# Binder variants against Legionella PqqD

The target is coenzyme PQQ synthesis protein D from Legionella.

Target sequence: MELSFLECTIRKHPEVCTTLIDNELVVMGPDDNIYYRINASGIKIWDFLEAPCTIKDVINYIASYYGVEQHCVFEDVQAFLVCLLEKKSYVMFLAKLTSNK

Starting binder: QKKYPPISMDETFRVKYPEDPDWEPEEDGIEKYYLENEDGYTAIAYYRPSDKRLILKPDDPGVSLAIKHSLVIEFLKIIIKQ

Here is the predicted structure of the unmutated complex.
């Protein structure tokens, strides 16, 4: 079974180490030795990932939050989520949720 | 032309934990910091601002990864917030 990227269900990994400094979130990279900084707008996405959601859900949420159409934020939200997914210890796929739609 | 703030995730710096307890930097441009976290754990940090590289030497090299991260956070509070 193939899922489109937008229909994939994801959630932030519950054991990611984070701290808030000056309205930005510092997170530890997957190699234990690299620290990343997520800006305030990225924190909105990060917080939304607390509960399982689809990638499409994230795009809809951010578009609604900023009062713009989905196509306006699509590329930026997708690029941010791809960056998180490349760091596999930050976000995980939840395959069982796709079976329950 | 965008009508919303940027959305970004950027690498801020890299950390090394030398295994040699006698390791010291040999080059110029290294700043030295003495760190203490909330639980009283201590470390020396050697920081090169030119390329944002940090070498952390906990006084107890057997501390957990969580303690190492807390010490790096104390360093971040010094450098980024000030």
């Amino acid at each position: 079974m193939e899922l489109s990227f937008l229909e994939c269900t994801i959630r932030k990994h519950p054991e990611v180490c984070t701290t808030l400094i000056d309205n930005e979130l510092v997170v530890m990279g997957p190699d234990d030795n690299i620290y990343y900084r997520i800006n305030a707008s990225g924190i909105k996405i990060w917080d939304f990932l607390e509960a399982p959601c689809t990638i499409k859900d994230v795009i809809n949420y951010i578009a609604s939050y900023y009062g713009v159409e989905q196509h306006c934020v699509f590329e930026d939200v997708q690029a941010f989520l791809v960056c998180l997914l490349e760091k596999k210890s930050y976000v995980m796929f939840l395959a069982k949720l796709t079976s329950n739609k | 032309q965008k009508k919303y703030p940027p959305i970004s995730m950027d690498e801020t710096f890299r950390v090394k934990y030398p295994e040699d307890p006698d390791w010291e930097p040999e080059e110029d441009g290294i700043e030295k910091y003495y760190l203490e976290n909330e639980d009283g754990y201590t470390a020396i940090a050697y920081y090169r601002p030119s390329d944002k590289r940090l070498i952390l030497k906990p006084d107890d090299p057997g501390v957990s990864l969580a303690i190492k991260h807390s010490l790096v956070i104390e360093f971040l509070k010094i450098i980024i917030k000030q």

All structures and binding outcomes here are computed predictions, with no measured affinities behind them.

## 1. D10T

D10T leaves predicted binding about the same. Binder position 10 lies in a strand that pairs with the target, and both aspartate and threonine hydrogen-bond to target R37 backbone to backbone. That bond does not involve the side chain, which may explain why the charge is dispensable. The starting design remains the current lead.

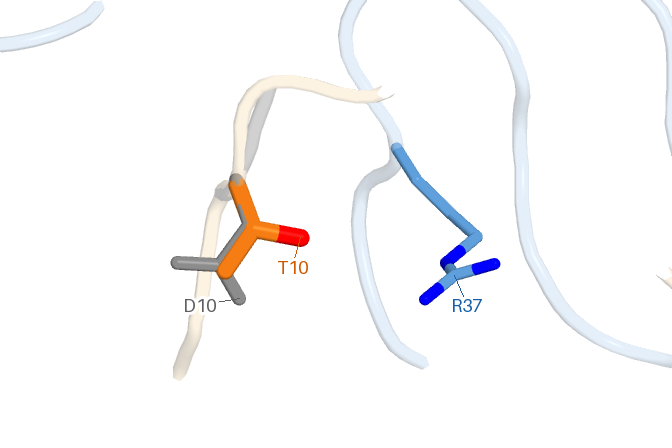
D10T beside target R37, with the old side chain in gray, the new one in orange and target residues in blue. Here and below, any dashes link polar atoms that lie close in one sampled model; the text counts only contacts that most of the models share.

## 2. T12L

With T12L, the binder is predicted to bind more tightly. Threonine in this strand position rests against target Y35 and Y36 and bonds to the Y35 backbone. Leucine keeps these contacts and extends to target V26 and R37, while the binder's helix gains contacts with target C17, T19 and V26. A more hydrophobic side chain plausibly suits this largely nonpolar patch. The variant becomes the current lead.

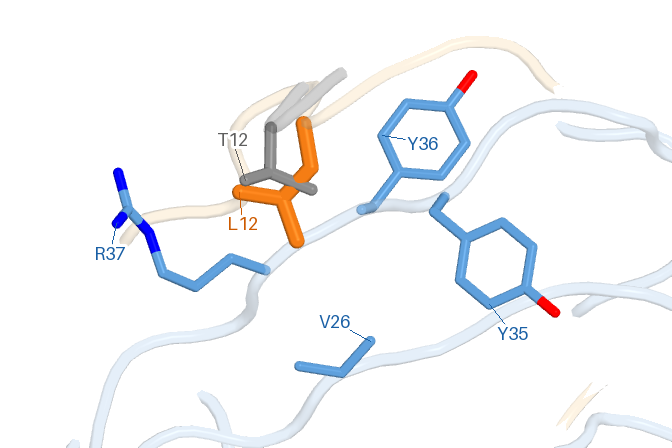
T12L with target V26, Y35, Y36 and R37.

## 3. K2E/E11R/L12W/L65I

The predicted effect of K2E/E11R/L12W/L65I is negative. In the strand, W12 keeps its backbone bond but loses leucine's packing against target Y35 and Y36, while R11 touches target I34 and Y36 as glutamate did. In the helix, I65 retains target M28 but gives up C17 and P30. Neither residue at loop position 2 has a steady contact. The lost packing may matter, but no single change can be blamed, and none is kept.

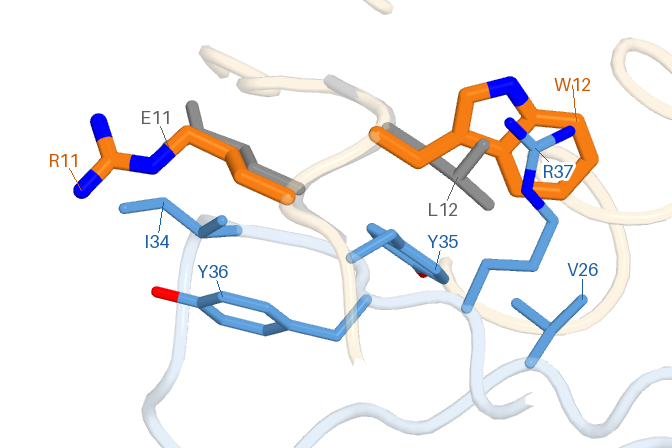
L12W and E11R with target V26, I34, Y35, Y36 and R37.

## 4. F13A

F13A has a positive predicted effect. Alanine preserves the strand's backbone bond to target Y35 but gives up phenylalanine's contact with that residue. Binder L76 now meets Y35, and binder K77 and I80 reach target I21, although L12 loses its packing against target V26 and Y35. Removing the ring may let the helix settle more favorably against the target. The current lead now carries T12L/F13A.

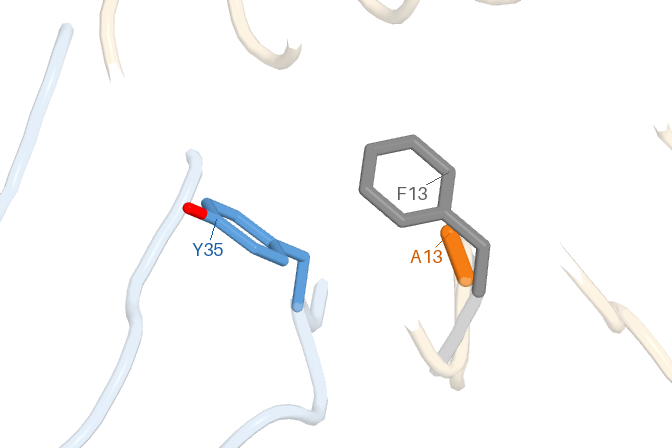
F13A beside target Y35.

## 5. P5L

The P5L variant is predicted to bind more weakly. Proline in the binder's N-terminal loop contacts target Y66. Leucine adds target V73 and D76, including a backbone bond to D76, but the pose shifts: binder Y4 loses Y66 and its bond to target C72, and now bonds to D76 through its backbone. The disturbance around Y4 may outweigh the added packing, and the change is dropped.

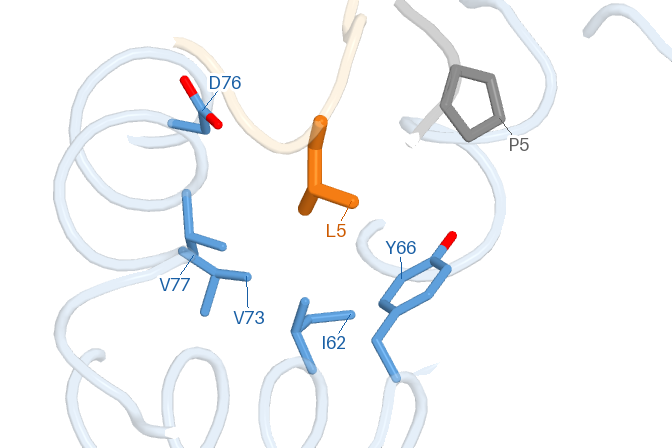
P5L with target Y66, V73, D76 and V77, the old binder laid onto the new pose.

## 6. R14E

Predicted binding is essentially unchanged by R14E. Both side chains lie against target I34 from the binder's strand. Tolerance of a charge reversal suggests that the contact relies on the nonpolar stem they share. The current lead keeps R14.

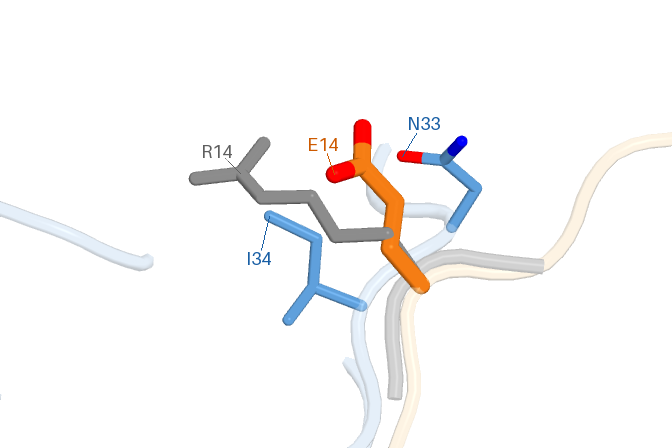
R14E near target N33 and I34.

## 7. V72I

For V72I, the predicted effect is neutral. Valine and isoleucine both touch target Y35 from the binder's helix, and the extra carbon finds no new partner. The current lead stands.

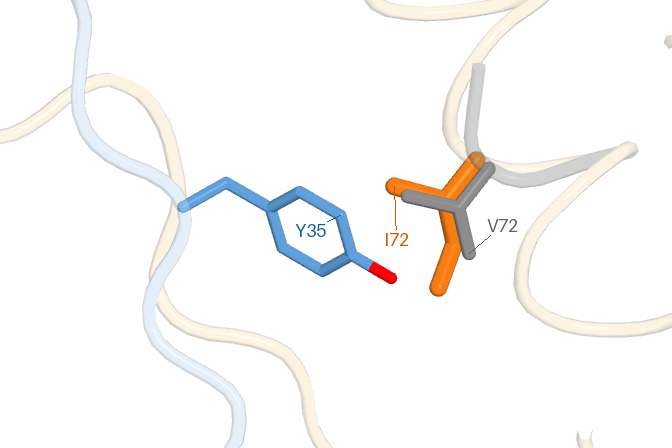
V72I beside target Y35.

## 8. D10S

D10S makes little difference to predicted binding and is not adopted. Serine holds the same backbone bond to target R37 as aspartate and threonine, supporting the idea that this position contributes mainly through strand pairing.

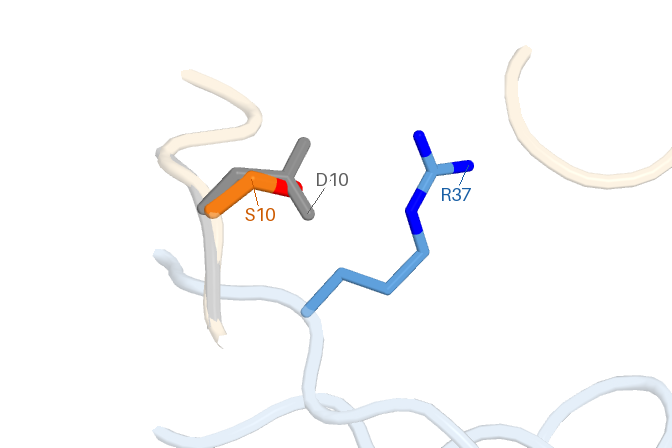
D10S beside target R37.

## 9. I7D

I7D is predicted to bind more weakly than the current lead. Isoleucine in this loop position nestles against target S41, I45 and F80. Aspartate abandons them, making only a backbone bond to target N39, and binder Y4 rearranges as the pose shifts. A carboxylate is probably a poor match for this mostly hydrophobic site, which also lies near the acidic target D76. I7 is retained.

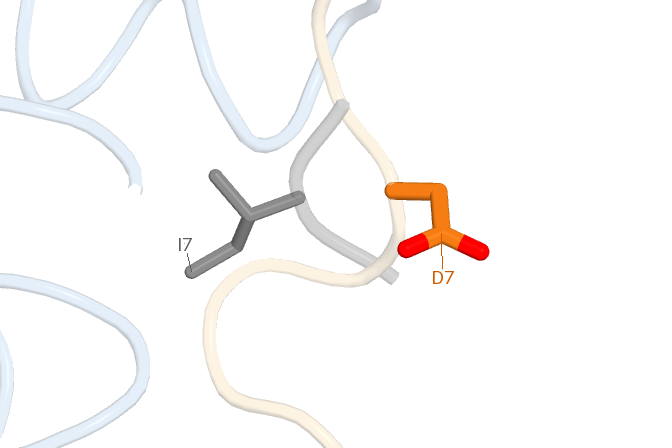
I7D, with the old binder laid onto the new pose and no target residue close enough to draw.

## 10. K2R/P6K/K77H/K81L

Together, K2R/P6K/K77H/K81L have a strongly negative predicted effect. In the current lead's loop, K2 forms a salt bridge with target D76, and the P6 backbone bonds to target N39 and S41. In its helix, K77 and K81 touch target I21 and D22, respectively. The variant cannot be placed reliably on the target, so its contacts offer no explanation. Losing proline's rigidity is one untested possibility. All four changes are discarded.

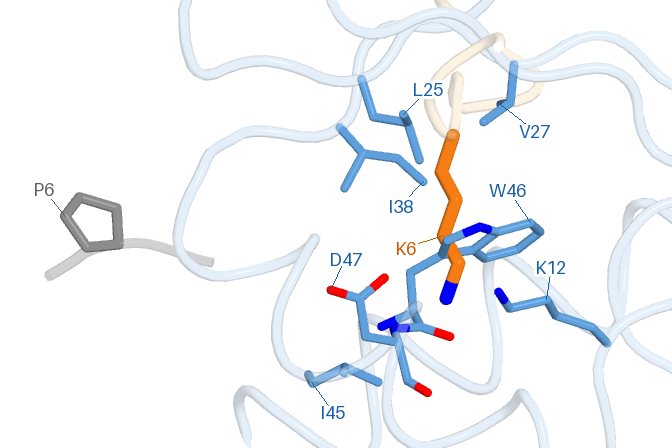
P6K with target residues including I38, I45, W46 and D47, the variant laid onto the earlier design's pose.

## 11. P5E

With P5E, predicted binding stays roughly level. Glutamate trades proline's contact with target Y66 for a hydrogen bond to N39 and a backbone bond to S41. Elsewhere in the loop, binder K2 gains target Y65 and I7 gains D76, while Y4 loses target C72 and P6 loses S41. The gains and losses appear to balance, and the current lead is unchanged.

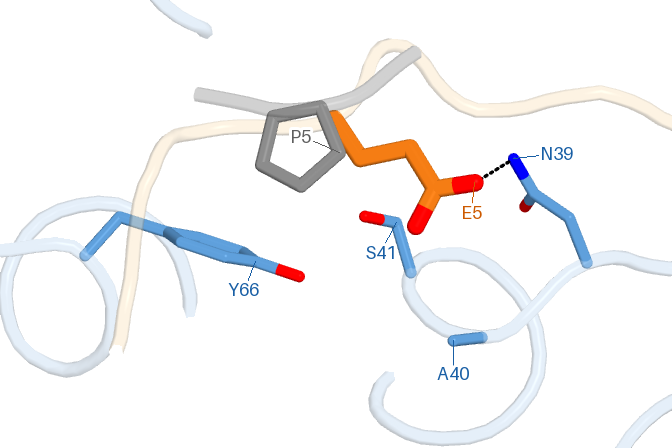
P5E among target N39, A40, S41 and Y66.

## 12. L76F

The predicted effect of L76F is negative. Leucine in the binder's helix contacts target Y35; phenylalanine keeps that contact and adds V26. Binder L12 also regains target V26 and Y35. These added contacts do not explain the decline, though the rigid ring might fit awkwardly between helix and target. L76 stays.

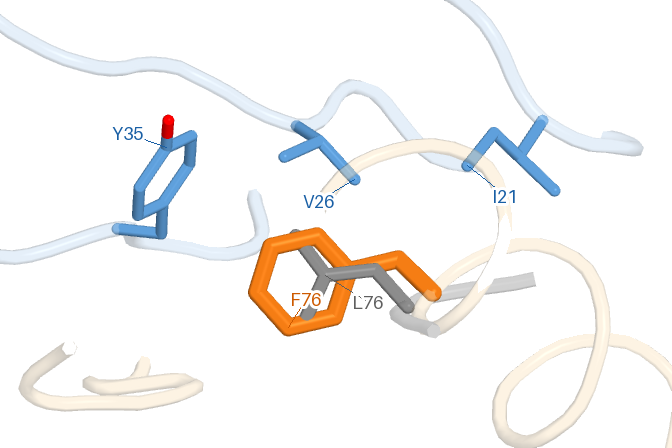
L76F with target I21, V26 and Y35.

## 13. P5L/I7P/D10T/V72I

The combination P5L/I7P/D10T/V72I is predicted to bind more tightly. P7 keeps isoleucine's contacts with target S41, I45 and F80 and adds D76. L5 leaves target Y66 to rest against S41 and bond to it through the backbone. Binder K2 gains target Y65 and Y66, although Y4 loses C72. T10 and I72 keep their predecessors' contacts.

On their own, D10T and V72I are neutral and P5L is unfavorable in the predictions. Proline at 7 may shape the loop so that L5 sits differently, but I7P is never tested alone, so the gain belongs to the set. All four changes enter the current lead.

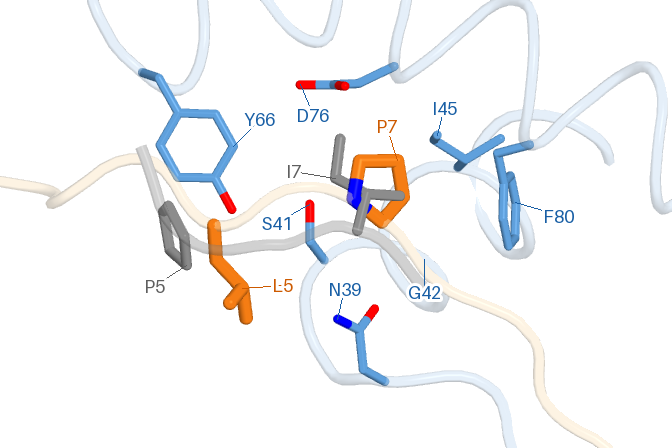
I7P and P5L with target N39, S41, I45, Y66, D76 and F80.

## 14. P7K/E11R/I73A/L76I

P7K/E11R/I73A/L76I is predicted to bind much more weakly. K7 loses proline's packing against target S41, I45, D76 and F80, leaving backbone bonds to R37 and N39 in a shifted pose. In the helix, A73 loses target T19 and only grazes I21, while I76 adds I21 and V26 to its Y35 contact. R11 retains target I34 and Y36. The vacated hydrophobic site echoes I7D, but the other changes may contribute. None is carried forward.

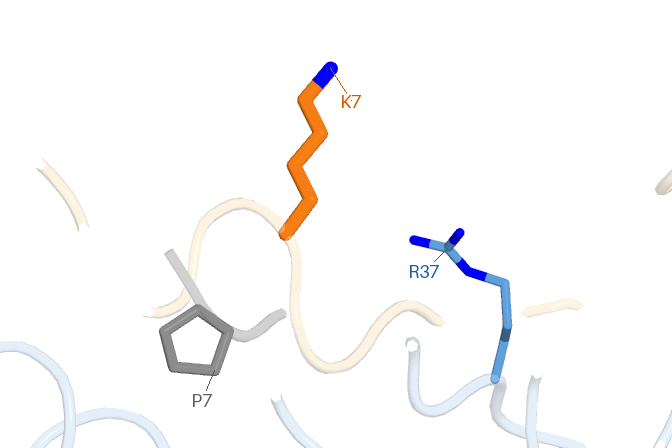
P7K near target R37, with the old binder laid onto the new pose.

## 15. L12V

L12V has no appreciable predicted effect. Valine keeps the backbone bond to target Y35 and the packing against Y36 and R37, and adds side-chain contact with Y35. Since it matches leucine here, aliphatic character may count for more than length at this strand position. The current lead retains L12.

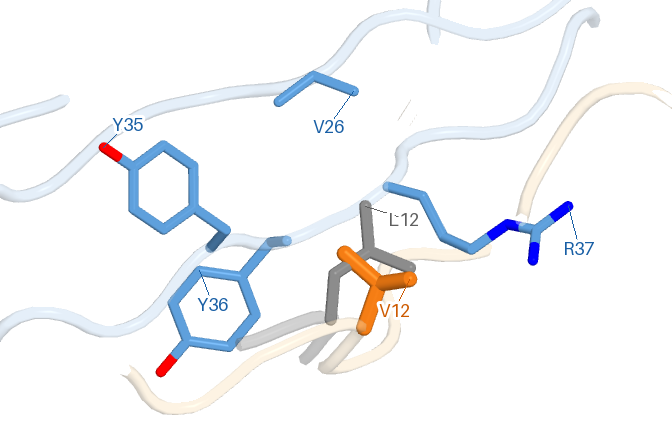
L12V with target V26, Y35, Y36 and R37.

## 16. A13H

For A13H, the predicted effect is strongly negative. Histidine loses alanine's backbone bond to target Y35 and only brushes N33 and I34. Binder L12 also loses target R37, and L76 loses Y35. Phenylalanine keeps the backbone bond in earlier designs, so size alone is an incomplete explanation; a ring that is both bulky and polar may be especially hard to accommodate. A13 is kept.

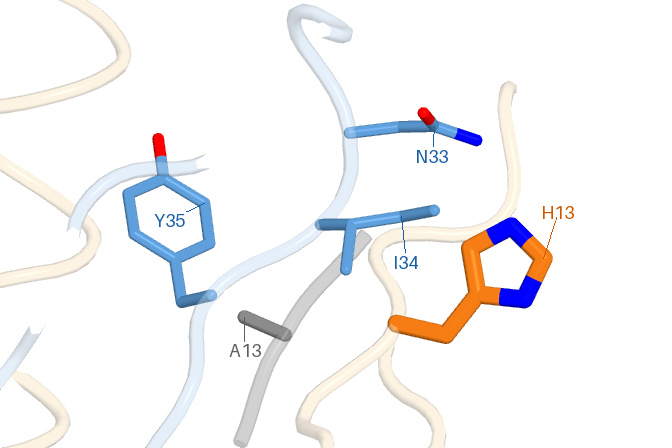
A13H with target N33, I34 and Y35.

## 17. S8I

S8I makes the binder's predicted binding much weaker. Serine sits where the loop enters the strand and hydrogen-bonds to target N39 through both backbone and side chain. Isoleucine keeps only the backbone-to-backbone bond and touches target D76 and F80, while binder K2 and Y4 lose contacts as the pose shifts. The small hydroxyl side chain probably secures this junction in a way that hydrophobic packing cannot replace. The change is rejected.

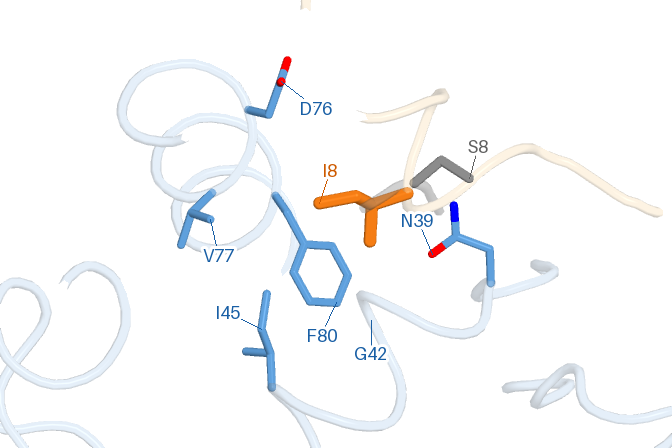
S8I with target N39, I45, D76 and F80.

## 18. K2Y/P6H/T10L/K81H

The K2Y/P6H/T10L/K81H variant is predicted to bind far more weakly. In the current lead, K2 touches target Y65 and Y66, P6 contacts N39 and D76, T10 pairs with R37, and K81 meets D22. No dependable pose emerges for the variant, so the cause is unresolved. Like variant 10, it alters binder positions 2, 6 and 81 together, and it too is discarded.

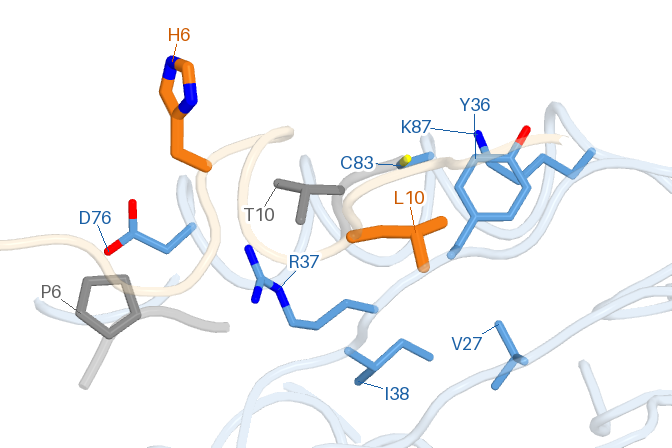
T10L and P6H with target Y36, R37, I38 and D76, the variant laid onto the earlier design's pose.

## What the predictions favor

The best design overall is variant 13, carrying P5L/I7P/D10T/T12L/F13A/V72I. It has a confidently modelled interface and is predicted to bind much more tightly than the starting binder.

Final binder: QKKYLPPSMTELARVKYPEDPDWEPEEDGIEKYYLENEDGYTAIAYYRPSDKRLILKPDDPGVSLAIKHSLIIEFLKIIIKQ

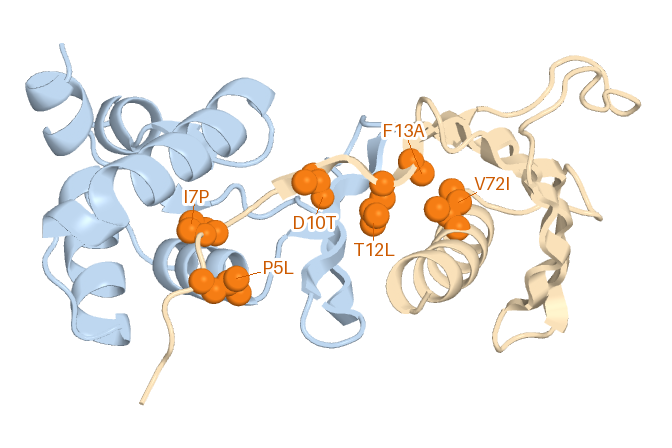
The whole final complex, with the target in pale blue, the binder in pale orange and side chains that differ from the start as orange spheres.

The predictions favor a binder strand that pairs with target N33, Y35, R37 and N39. Along it, they favor serine at 8, an aliphatic leucine or valine at 12, and a small alanine at 13. Position 10 accepts aspartate, serine or threonine, and 14 accepts either charge. Binder M9 contacts a largely hydrophobic group including target Y36, I38, F80 and L84, though it is never varied.

In the loop, the favored residue at 7 is nonpolar, proline or isoleucine, against target I45 and F80. Binder Y4 lies against target Y66, V73 and D76, and the effect of leucine at 5 depends on the accompanying changes. In the helix, valine or isoleucine at 72 and leucine at 76 suit target Y35, with binder I73 and I80 covering target T19 and I21.

The predictions argue against isoleucine at 8, an aromatic ring at 13 or 76, and aspartate at 7. Evidence against lysine at 7, tryptophan at 12 and replacing P6 comes only from combined changes. Extra contacts alone do not ensure tighter predicted binding, particularly when they come at the expense of the strand pairing or the hydrogen bonds to target N39.